Mutating an antibody against the accessory protein TnpA

The target was the IS66 family insertion sequence element accessory protein TnpA from Succinimonas amylolytica.

Target sequence: MVSSSNKAIVEKYAKMLTDCAASNLSVRQYAFSHGISNSMLYKWIKIFKERISRGESFPGLVLPVISCPASPQHNPDLVEITDSPVSCQPR

Starting antibody Fv, with heavy (H:) and light (L:) chains each numbered sequentially: VH: QVQLVQSGAEVKKPGSSVKVSCKASGYTFTDYSIHWVRQAPGQGLEWIGWIQAGDGRTEYNEKFKGKATITADESTNTAYMELSSLRSEDTAVYYCARKSGFGGLDYWGQGTLVTVSS VL: DIQMTQSPSTLSASVGDRVTITCRSSQSITASDGINYLEWYQQKPGKAPKLLIYKASNLQSGVPARFSGSGSGTEFTLTISSLQPDDFATYYCFQPFSPPATFGQGTKVEVK

The two are predicted to dock like this:
Amino acid sequence: MVSSSNKAIVEKYAKMLTDCAASNLSVRQYAFSHGISNSMLYKWIKIFKERISRGESFPGLVLPVISCPASPQHNPDLVEITDSPVSCQPR
Amino acid sequence: QVQLVQSGAEVKKPGSSVKVSCKASGYTFTDYSIHWVRQAPGQGLEWIGWIQAGDGRTEYNEKFKGKATITADESTNTAYMELSSLRSEDTAVYYCARKSGFGGLDYWGQGTLVTVSS
Amino acid sequence: DIQMTQSPSTLSASVGDRVTITCRSSQSITASDGINYLEWYQQKPGKAPKLLIYKASNLQSGVPARFSGSGSGTEFTLTISSLQPDDFATYYCFQPFSPPATFGQGTKVEVK
């Protein structure tokens, strides 16, 4: 069980997500290529988004973009699986 | 030391099933994925699928969907691959291997020979 | 699916020779940050494969410096600068870039 307030763990996931963004691979593809958990990456994306919204700063952090489907040919959006446009809204 | 130890060789009849085990030691099992690779006699390597030991998610090569079922048991640090409805063409050596996050398949089990004959 | 094609399929060589094996992918396995998701494995009869090279050019710990890898996009090479008796084996390239992960068909390096 990993604490989201542990500085070393936060720095680990910040670097990992920034590298994922730099690769321009989807989160799913990056996880596959590196043998790591999809769900852990999405969890930390959410943690960082929530902490930033509360005014915290993470210098150097770049989060991967999770695409919202706009057409029938789309990458699966792991934020939302339904066909509802409302589900693409950030929280 | 990192080590993957597989179960022993199996001789099976067509139509039966087999479950190969891969016991991991020397590292945090849930931090790494386990890949399964087969090699038929005299043939090359073929990727079967993988499991993310930490969350149990699997992906399979389409060729092996319905044939192979990959699982993991966190309490024993053991991954499993079950092959169902065995046929003679399933005769092969089956390997498990650990995927290093930024590296490759850095540690391999010794392989398990599964022989399917009537 | 990404197909991996090696050449040659069999290579006869003598100790001391420079050996080059080529691997081609059916589509690019280079990410936007320049990382090449290409690995090289060595396998001897009756043994599990051994990782030699990851990310196209990084030498795995414990692998002799005579092994090197290069390439990007869709074309990659494994080079053995001066073949040793221990290097007679079958070599496989492998892409973990996009599922399903795939191996090349292998290149057997044998005594001339």
């Amino acid at each position: 069980m990993v604490s989201s307030s542990n500085k070393a763990i936060v720095e680990k996931y910040a670097k990992m997500l920034t590298d994922c963004a730099a690769s321009n691979l989807s989160v799913r593809q990056y996880a596959f290529s590196h043998g790591i958990s999809n769900s852990m990456l999405y969890k930390w994306i959410k943690i960082f988004k929530e902490r930033i919204s509360r005014g915290e700063s993470f210098p150097g952090l770049v989060l991967p973009v999770i695409s919202c489907p706009a057409s029938p040919q789309h990458n699966p959006d792991l934020v939302e699986i339904t066909d509802s446009p409302v589900s693409c809204q950030p929280r | 030391q990192v080590q993957l130890v597989q179960s022993g060789a199996e001789v099976k009849k067509p139509g039966s099933s087999v479950k190969v085990s891969c016991k991991a030691s020397g590292y945090t099992f849930t931090d790494y994925s386990i890949h399964w690779v087969r090699q038929a006699p005299g043939q090359g390597l073929e990727w079967i699928g993988w499991i993310q030991a930490g969350d149990g998610r699997t992906e399979y090569n389409e060729k092996f969907k319905g044939k192979a079922t990959i699982t993991a048991d966190e309490s024993t640090n053991t991954a499993y691959m079950e092959l169902s409805s065995l046929r003679s063409e399933d005769t092969a050596v089956y390997y498990c291997a650990r995927k290093s996050g930024f590296g490759g398949l850095d540690y391999w089990g010794q392989g398990t020979l599964v022989t399917v004959s009537s | 699916d990404i197909q991996m094609t090696q050449s040659p399929s069999t290579l006869s060589a003598s100790v001391g020779d420079r050996v080059t094996i080529t691997c081609r992918s059916s589509q690019s396995i280079t990410a936007s940050d320049g990382i090449n998701y290409l690995e090289w494995y060595q396998q001897k009869p009756g043994k599990a494969p051994k990782l030699l090279i990851y990310k196209a050019s990084n030498l795995q710990s414990g692998v002799p410096a005579r092994f090197s890898g290069s390439g990007s996009g869709t074309e990659f090479t494994l080079t053995i600068s001066s073949l040793q008796p221990d290097d007679f084996a079958t070599y496989y390239c492998f892409q973990p870039f996009s599922p399903p992960a795939t191996f090349g068909q292998g290149t057997k390096v044998e005594v001339k």

All structures and effects on binding described here were computed by a model, and none was measured.

The first candidate, H:D31W, ranked far lower than the starting design. The original aspartate, in CDR-H1, only grazed the target's G35, and with tryptophan in its place the model could not settle on a binding pose. So light a contact does not explain the drop, though a large ring may be hard to accommodate at this edge of the site.

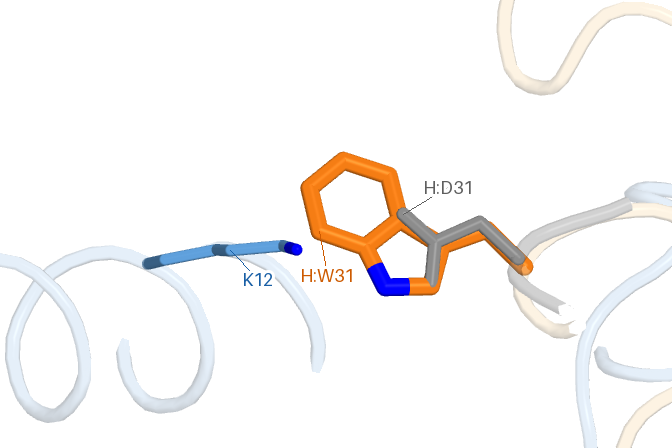
H:D31W near target K12, with the variant laid onto the earlier pose, the old side chain in gray, the new one in orange and target residues in blue. In every panel, a dashed line is a polar contact in that particular model; the text goes by what most predictions agree on, which may be fewer bonds.

With L:F97M, the modelled interface deteriorated. This CDR-L3 phenylalanine lay against the target's L25, while its backbone hydrogen-bonded to Q29 and S33 in a target helix. The methionine version had no reliable pose. Methionine is also hydrophobic, but its flexible chain may be a poor substitute for a flat, rigid ring against the leucine.

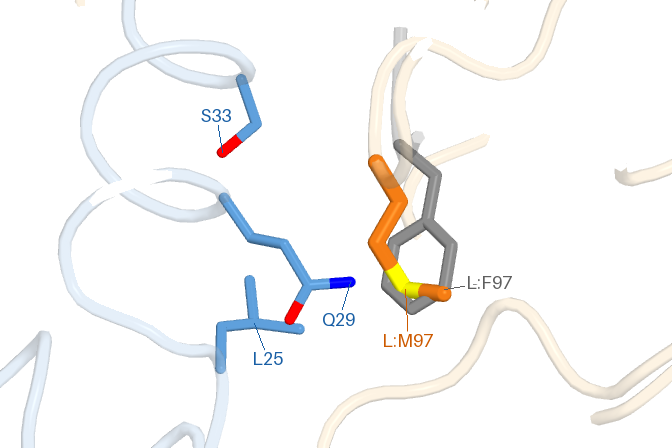
L:F97M with target L25, Q29 and S33.

H:D55L was predicted to bind much more weakly. In CDR-H2, the aspartate had formed hydrogen bonds with the target's S37 and S39, and after the mutation the complex could not be placed with confidence. Leucine is similar in size but its side chain cannot hydrogen-bond, which probably made it a poor neighbour for the serines.

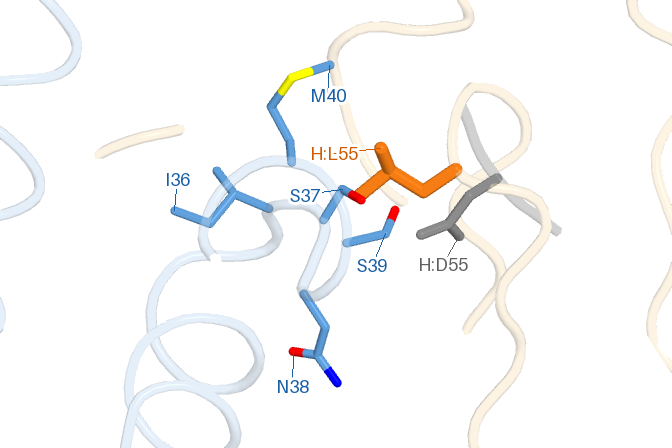
H:D55L, laid onto the earlier pose, beside target residues I36 through M40.

The predicted effect of L:D33Y was negative. The CDR-L1 aspartate had rested against A22 and S23 at the end of a target helix. The tyrosine variant's pose was uncertain, so any crowding by the larger ring remained a guess.

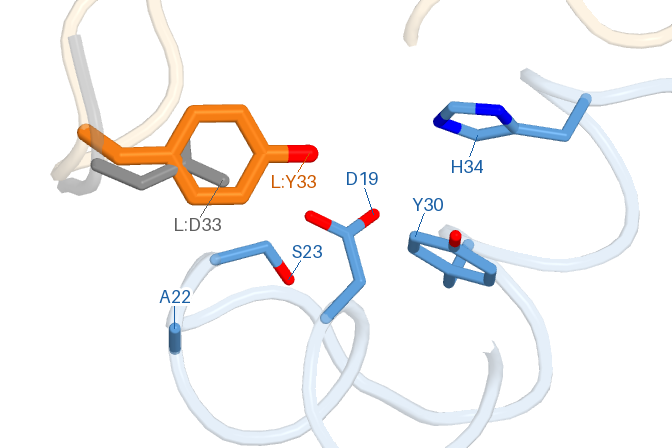
L:D33Y with target D19, A22, S23, Y30 and H34.

L:D33L, at the same position, ranked worse than the starting design. Again the fit against target A22 and S23 gave way to a pose that could not be trusted. Both replacements removed a charge and added a hydrophobic group, suggesting that this spot preferred a small, polar residue.

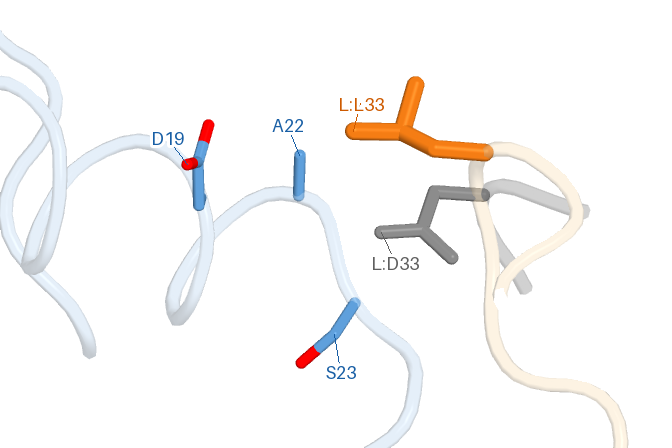
L:D33L with target D19, A22 and S23.

Next came H:D55G, which ranked lower. Glycine kept no consistent contact with the target, so this position's hydrogen bonds to S37 and S39 disappeared, although nearby H:Q52 came to touch target N38. Since both leucine and glycine fell short, the likely common cause was the missing carboxylate.

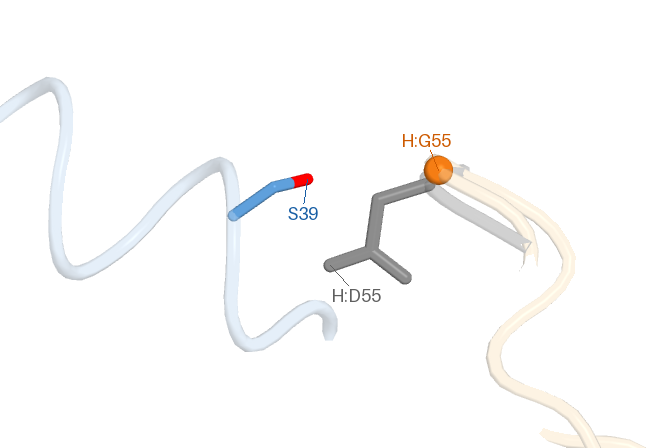
H:D55G near target S39, with the old binder laid onto the new pose.

L:A101F made the modelled interface deteriorate sharply. The CDR-L3 alanine sat against the target's F32, a ring also contacted by H:W47, H:W50 and L:P99. No dependable pose emerged for the mutant. The space around F32 was probably already well filled, with room for a methyl group but not another ring.

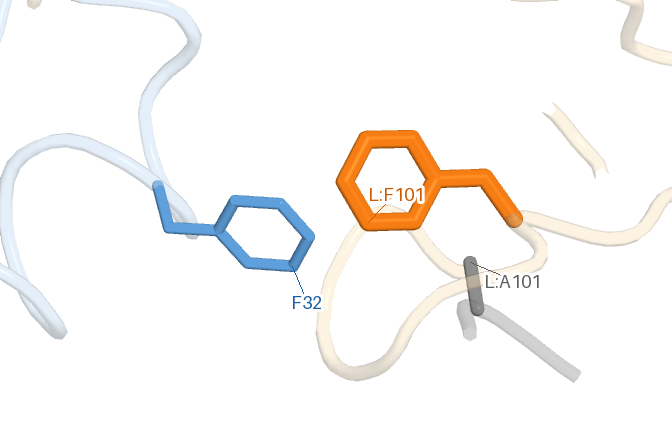
L:A101F with target F32.

The candidate carrying H:K99P was predicted to bind more weakly. The CDR-H3 lysine had hydrogen-bonded to the backbone of target S33 and lain along H34 and G35. Proline still touched H34 and G35 but, having no donor, lost the bond.

Other contacts shifted too. H:T30 and H:D31 gained backbone hydrogen bonds to target S37, and H:D31 reached M40, while H:D55 let go of S37 and S39 and H:G101 lost its bond to H34. The new contacts apparently did not repay the losses, and the starting design remained the best design so far.

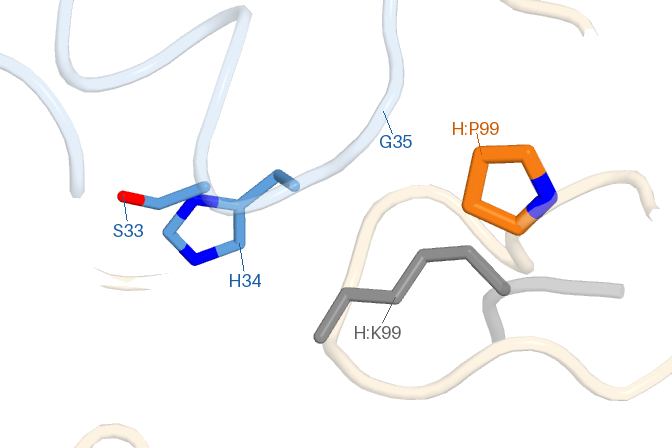
H:K99P with target S33, H34 and G35.

H:Q52M ranked far higher than the starting design. The CDR-H2 glutamine had touched target S37 and hydrogen-bonded to the backbone of I36, S37 and N38. Methionine gave up those bonds and nestled against I36 and S37. Around it, H:D55 moved closer against S37 and exchanged its bond to S39 for one to the N38 backbone, and H:R57 gained a bond to the backbone of target R28.

A flexible hydrophobic chain plausibly suited the isoleucine in this target loop better than an amide did. Burying a polar group costs its bonds to water, so even a well-connected glutamine may contribute little overall. This candidate became the best design so far, and the following mutations were made on it.

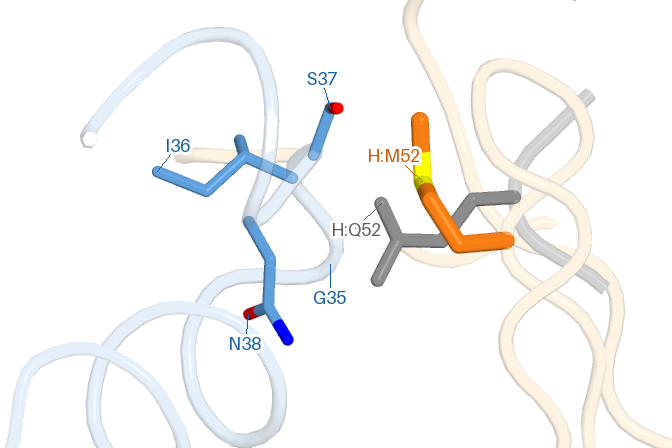
H:Q52M with target G35, I36, S37 and N38.

Adding L:A31T had a negative predicted effect. Threonine met the same target residues, S23 and L25, as the CDR-L1 alanine had. Next door, L:S32 traded its backbone-to-backbone bond with S23 for other hydrogen bonds to the A22 and S23 backbone, and H:S33 gained a backbone bond with target G35. These contacts gave no clear explanation, though the branched side chain may have nudged the loop out of its preferred position.

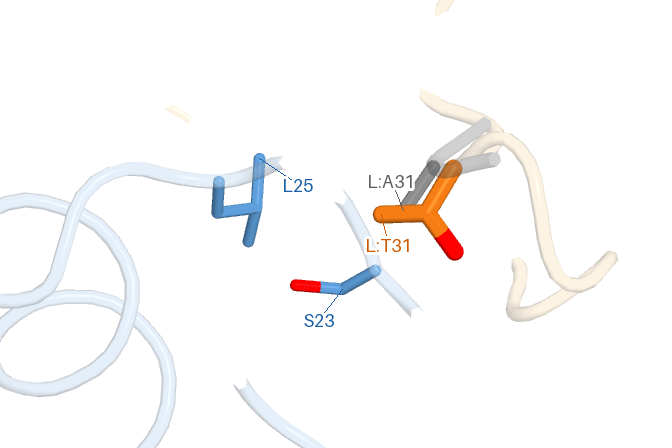
L:A31T with target S23 and L25.

L:S32G ranked about level with the best design so far and was not kept. Serine and glycine made the same backbone-to-backbone hydrogen bond with target S23. That bond needs no side chain, which probably explains why the hydroxyl was dispensable.

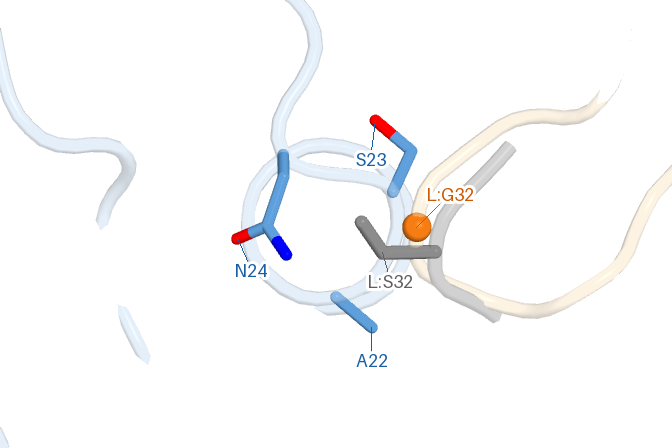
L:S32G with target A22, S23 and N24.

With H:G101P, the modelled interface improved. The CDR-H3 glycine had made a backbone hydrogen bond to target H34, whereas proline lost that bond and leaned on I36. Its neighbour H:F102 gained contacts with target M16 and Y30. Meanwhile H:D55 recovered its bond to S39, giving up its bond to the N38 backbone and its close fit against S37.

Proline offered the isoleucine a nonpolar surface, and it may also have stiffened the loop in a shape that presented H:F102 to the target. The mutation was carried forward, making H:Q52M + H:G101P the best design so far.

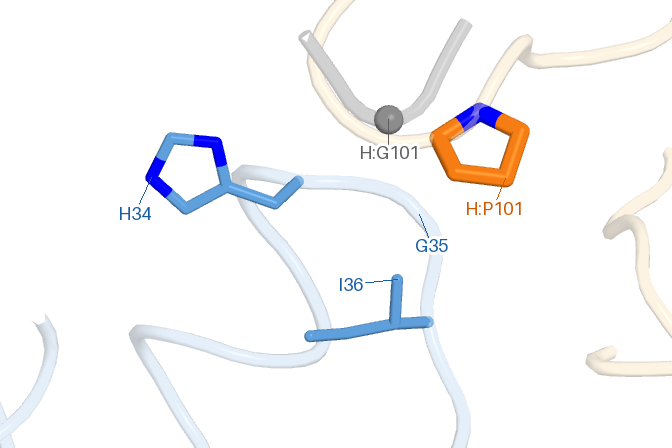
H:G101P with target H34, G35 and I36.

The predicted effect of H:R57G was roughly neutral. The CDR-H2 arginine had touched target R28 and N38 and hydrogen-bonded to the R28 backbone, but it also put a positive charge beside a positive charge. Glycine had no lasting contact with the target, while H:D55 settled against S39. Lost contacts and relieved repulsion may have cancelled out, and the arginine stayed.

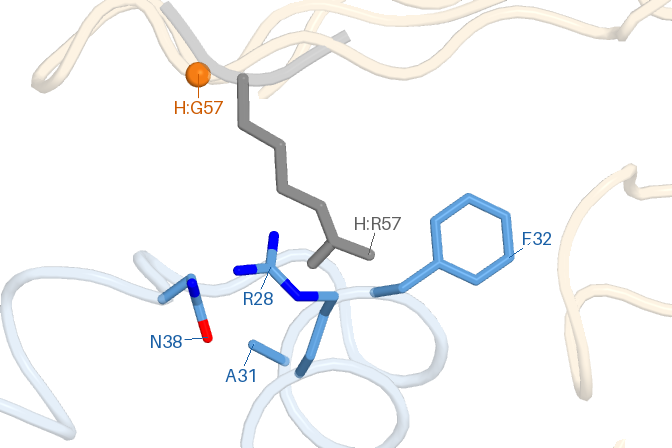
H:R57G with target R28, A31, F32 and N38.

L:D33Y, now made on the double mutant, ranked much worse than the best design so far. Tyrosine touched target A22 but no longer S23. In the heavy chain, H:F102 lost its contact with Y30 and its backbone bond with H34, and H:R57 lost its bond to R28. There were gains as well: a salt bridge from H:D31 to target K12, contact between H:S33 and G35, and a backbone bond from H:P101 to H34. Such distant changes suggested that the tyrosine had shifted how the whole antibody sat.

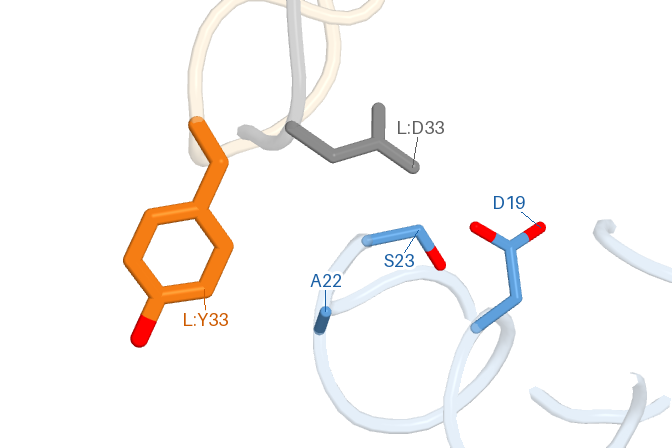
L:D33Y on the double mutant, with target D19, A22 and S23.

L:F97Y left the ranking essentially unchanged and was not adopted. Like phenylalanine, tyrosine lay against target L25 and kept the backbone bonds to Q29 and S33. Taken with the earlier methionine result, this suggested that the aromatic ring mattered and an added hydroxyl made little difference.

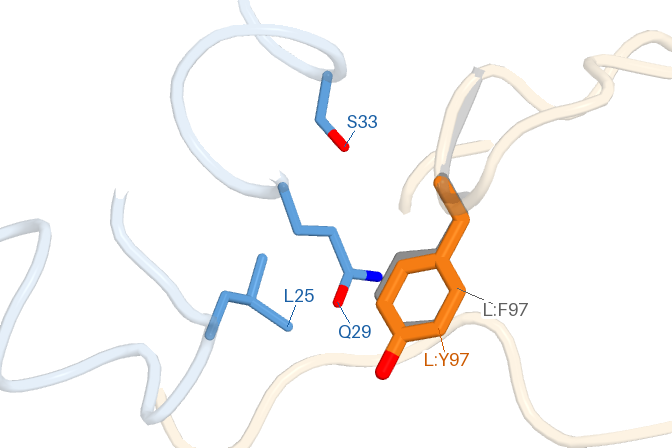
L:F97Y with target L25, Q29 and S33.

The L:D33I candidate was predicted to bind far more weakly than the best design so far. Isoleucine kept the aspartate's contact with target A22 and lost the one with S23, which L:S32 now pressed against. H:S33 gained contact with G35 and H:P101 a backbone bond to H34, but H:D55 lost its bond to S39, H:K99 left G35, and H:F102 left Y30. As with tyrosine and leucine, a more hydrophobic residue seemed unable to stand in for the compact, charged aspartate.

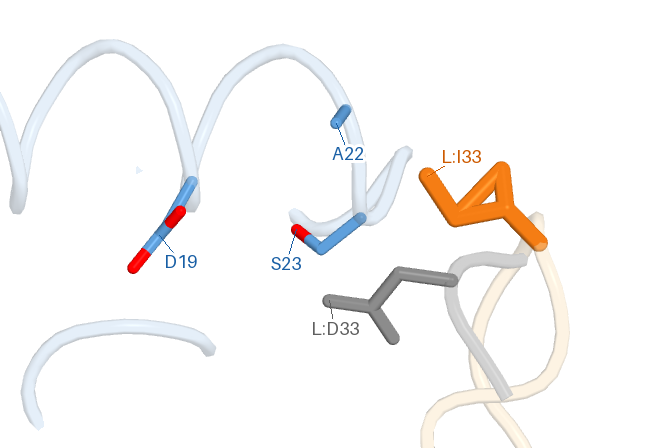
L:D33I with target D19, A22 and S23.

For L:P99L, the modelled interface neither improved nor deteriorated appreciably. Leucine took over the CDR-L3 proline's contact with target F32, and H:H35 also came to touch that ring. Either nonpolar side chain appeared adequate here, and the proline was retained.

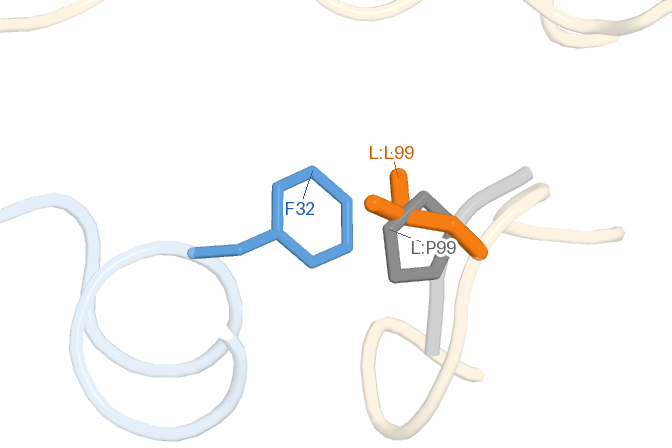
L:P99L with target F32.

The best design overall was H:Q52M + H:G101P, which ranked far higher than the start and had a confidently predicted interface.

Final sequence: VH: QVQLVQSGAEVKKPGSSVKVSCKASGYTFTDYSIHWVRQAPGQGLEWIGWIMAGDGRTEYNEKFKGKATITADESTNTAYMELSSLRSEDTAVYYCARKSPFGGLDYWGQGTLVTVSS VL: DIQMTQSPSTLSASVGDRVTITCRSSQSITASDGINYLEWYQQKPGKAPKLLIYKASNLQSGVPARFSGSGSGTEFTLTISSLQPDDFATYYCFQPFSPPATFGQGTKVEVK

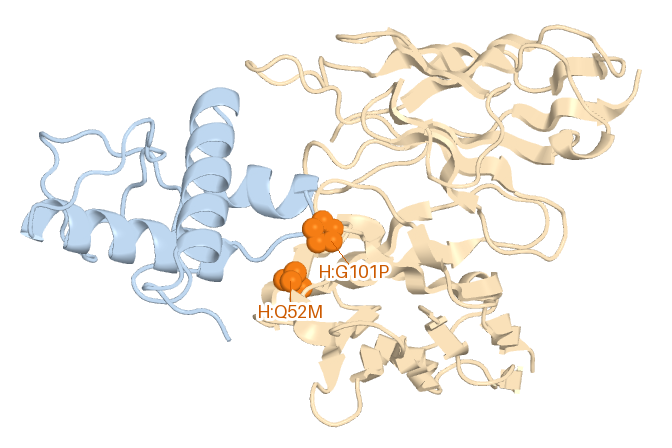
The whole final complex, with the target in pale blue, the binder in pale orange and the side chains changed by H:Q52M + H:G101P as orange spheres.

For this target, the predictions favored nonpolar contact with its I36, supplied by methionine at H:52 and proline at H:101, with H:F102 reaching target M16, Y30, H34 and I36. Target F32 was enclosed by H:W47, H:W50, proline or leucine at L:99, and a small alanine at L:101. Target L25 was best met by an aromatic residue at L:97, either phenylalanine or tyrosine, alongside alanine at L:31.

Among the polar positions, the predictions favored aspartate at H:55 for the target's S37 and S39, lysine at H:99 for the S33 backbone, and aspartate at L:33 beside A22 and S23. The salt bridge from H:E59 to target R28 and the hydrogen bond from L:Y37 to H34 were also part of the modelled interface, though neither position was mutated. The side chains at L:32 and H:57 appeared optional.

The changes to avoid, by these predictions, were large rings at H:31 and L:101, hydrophobic residues at L:33, leucine or glycine at H:55, proline at H:99, methionine at L:97 and threonine at L:31. Added hydrophobic surface was favored only where it met the target's I36.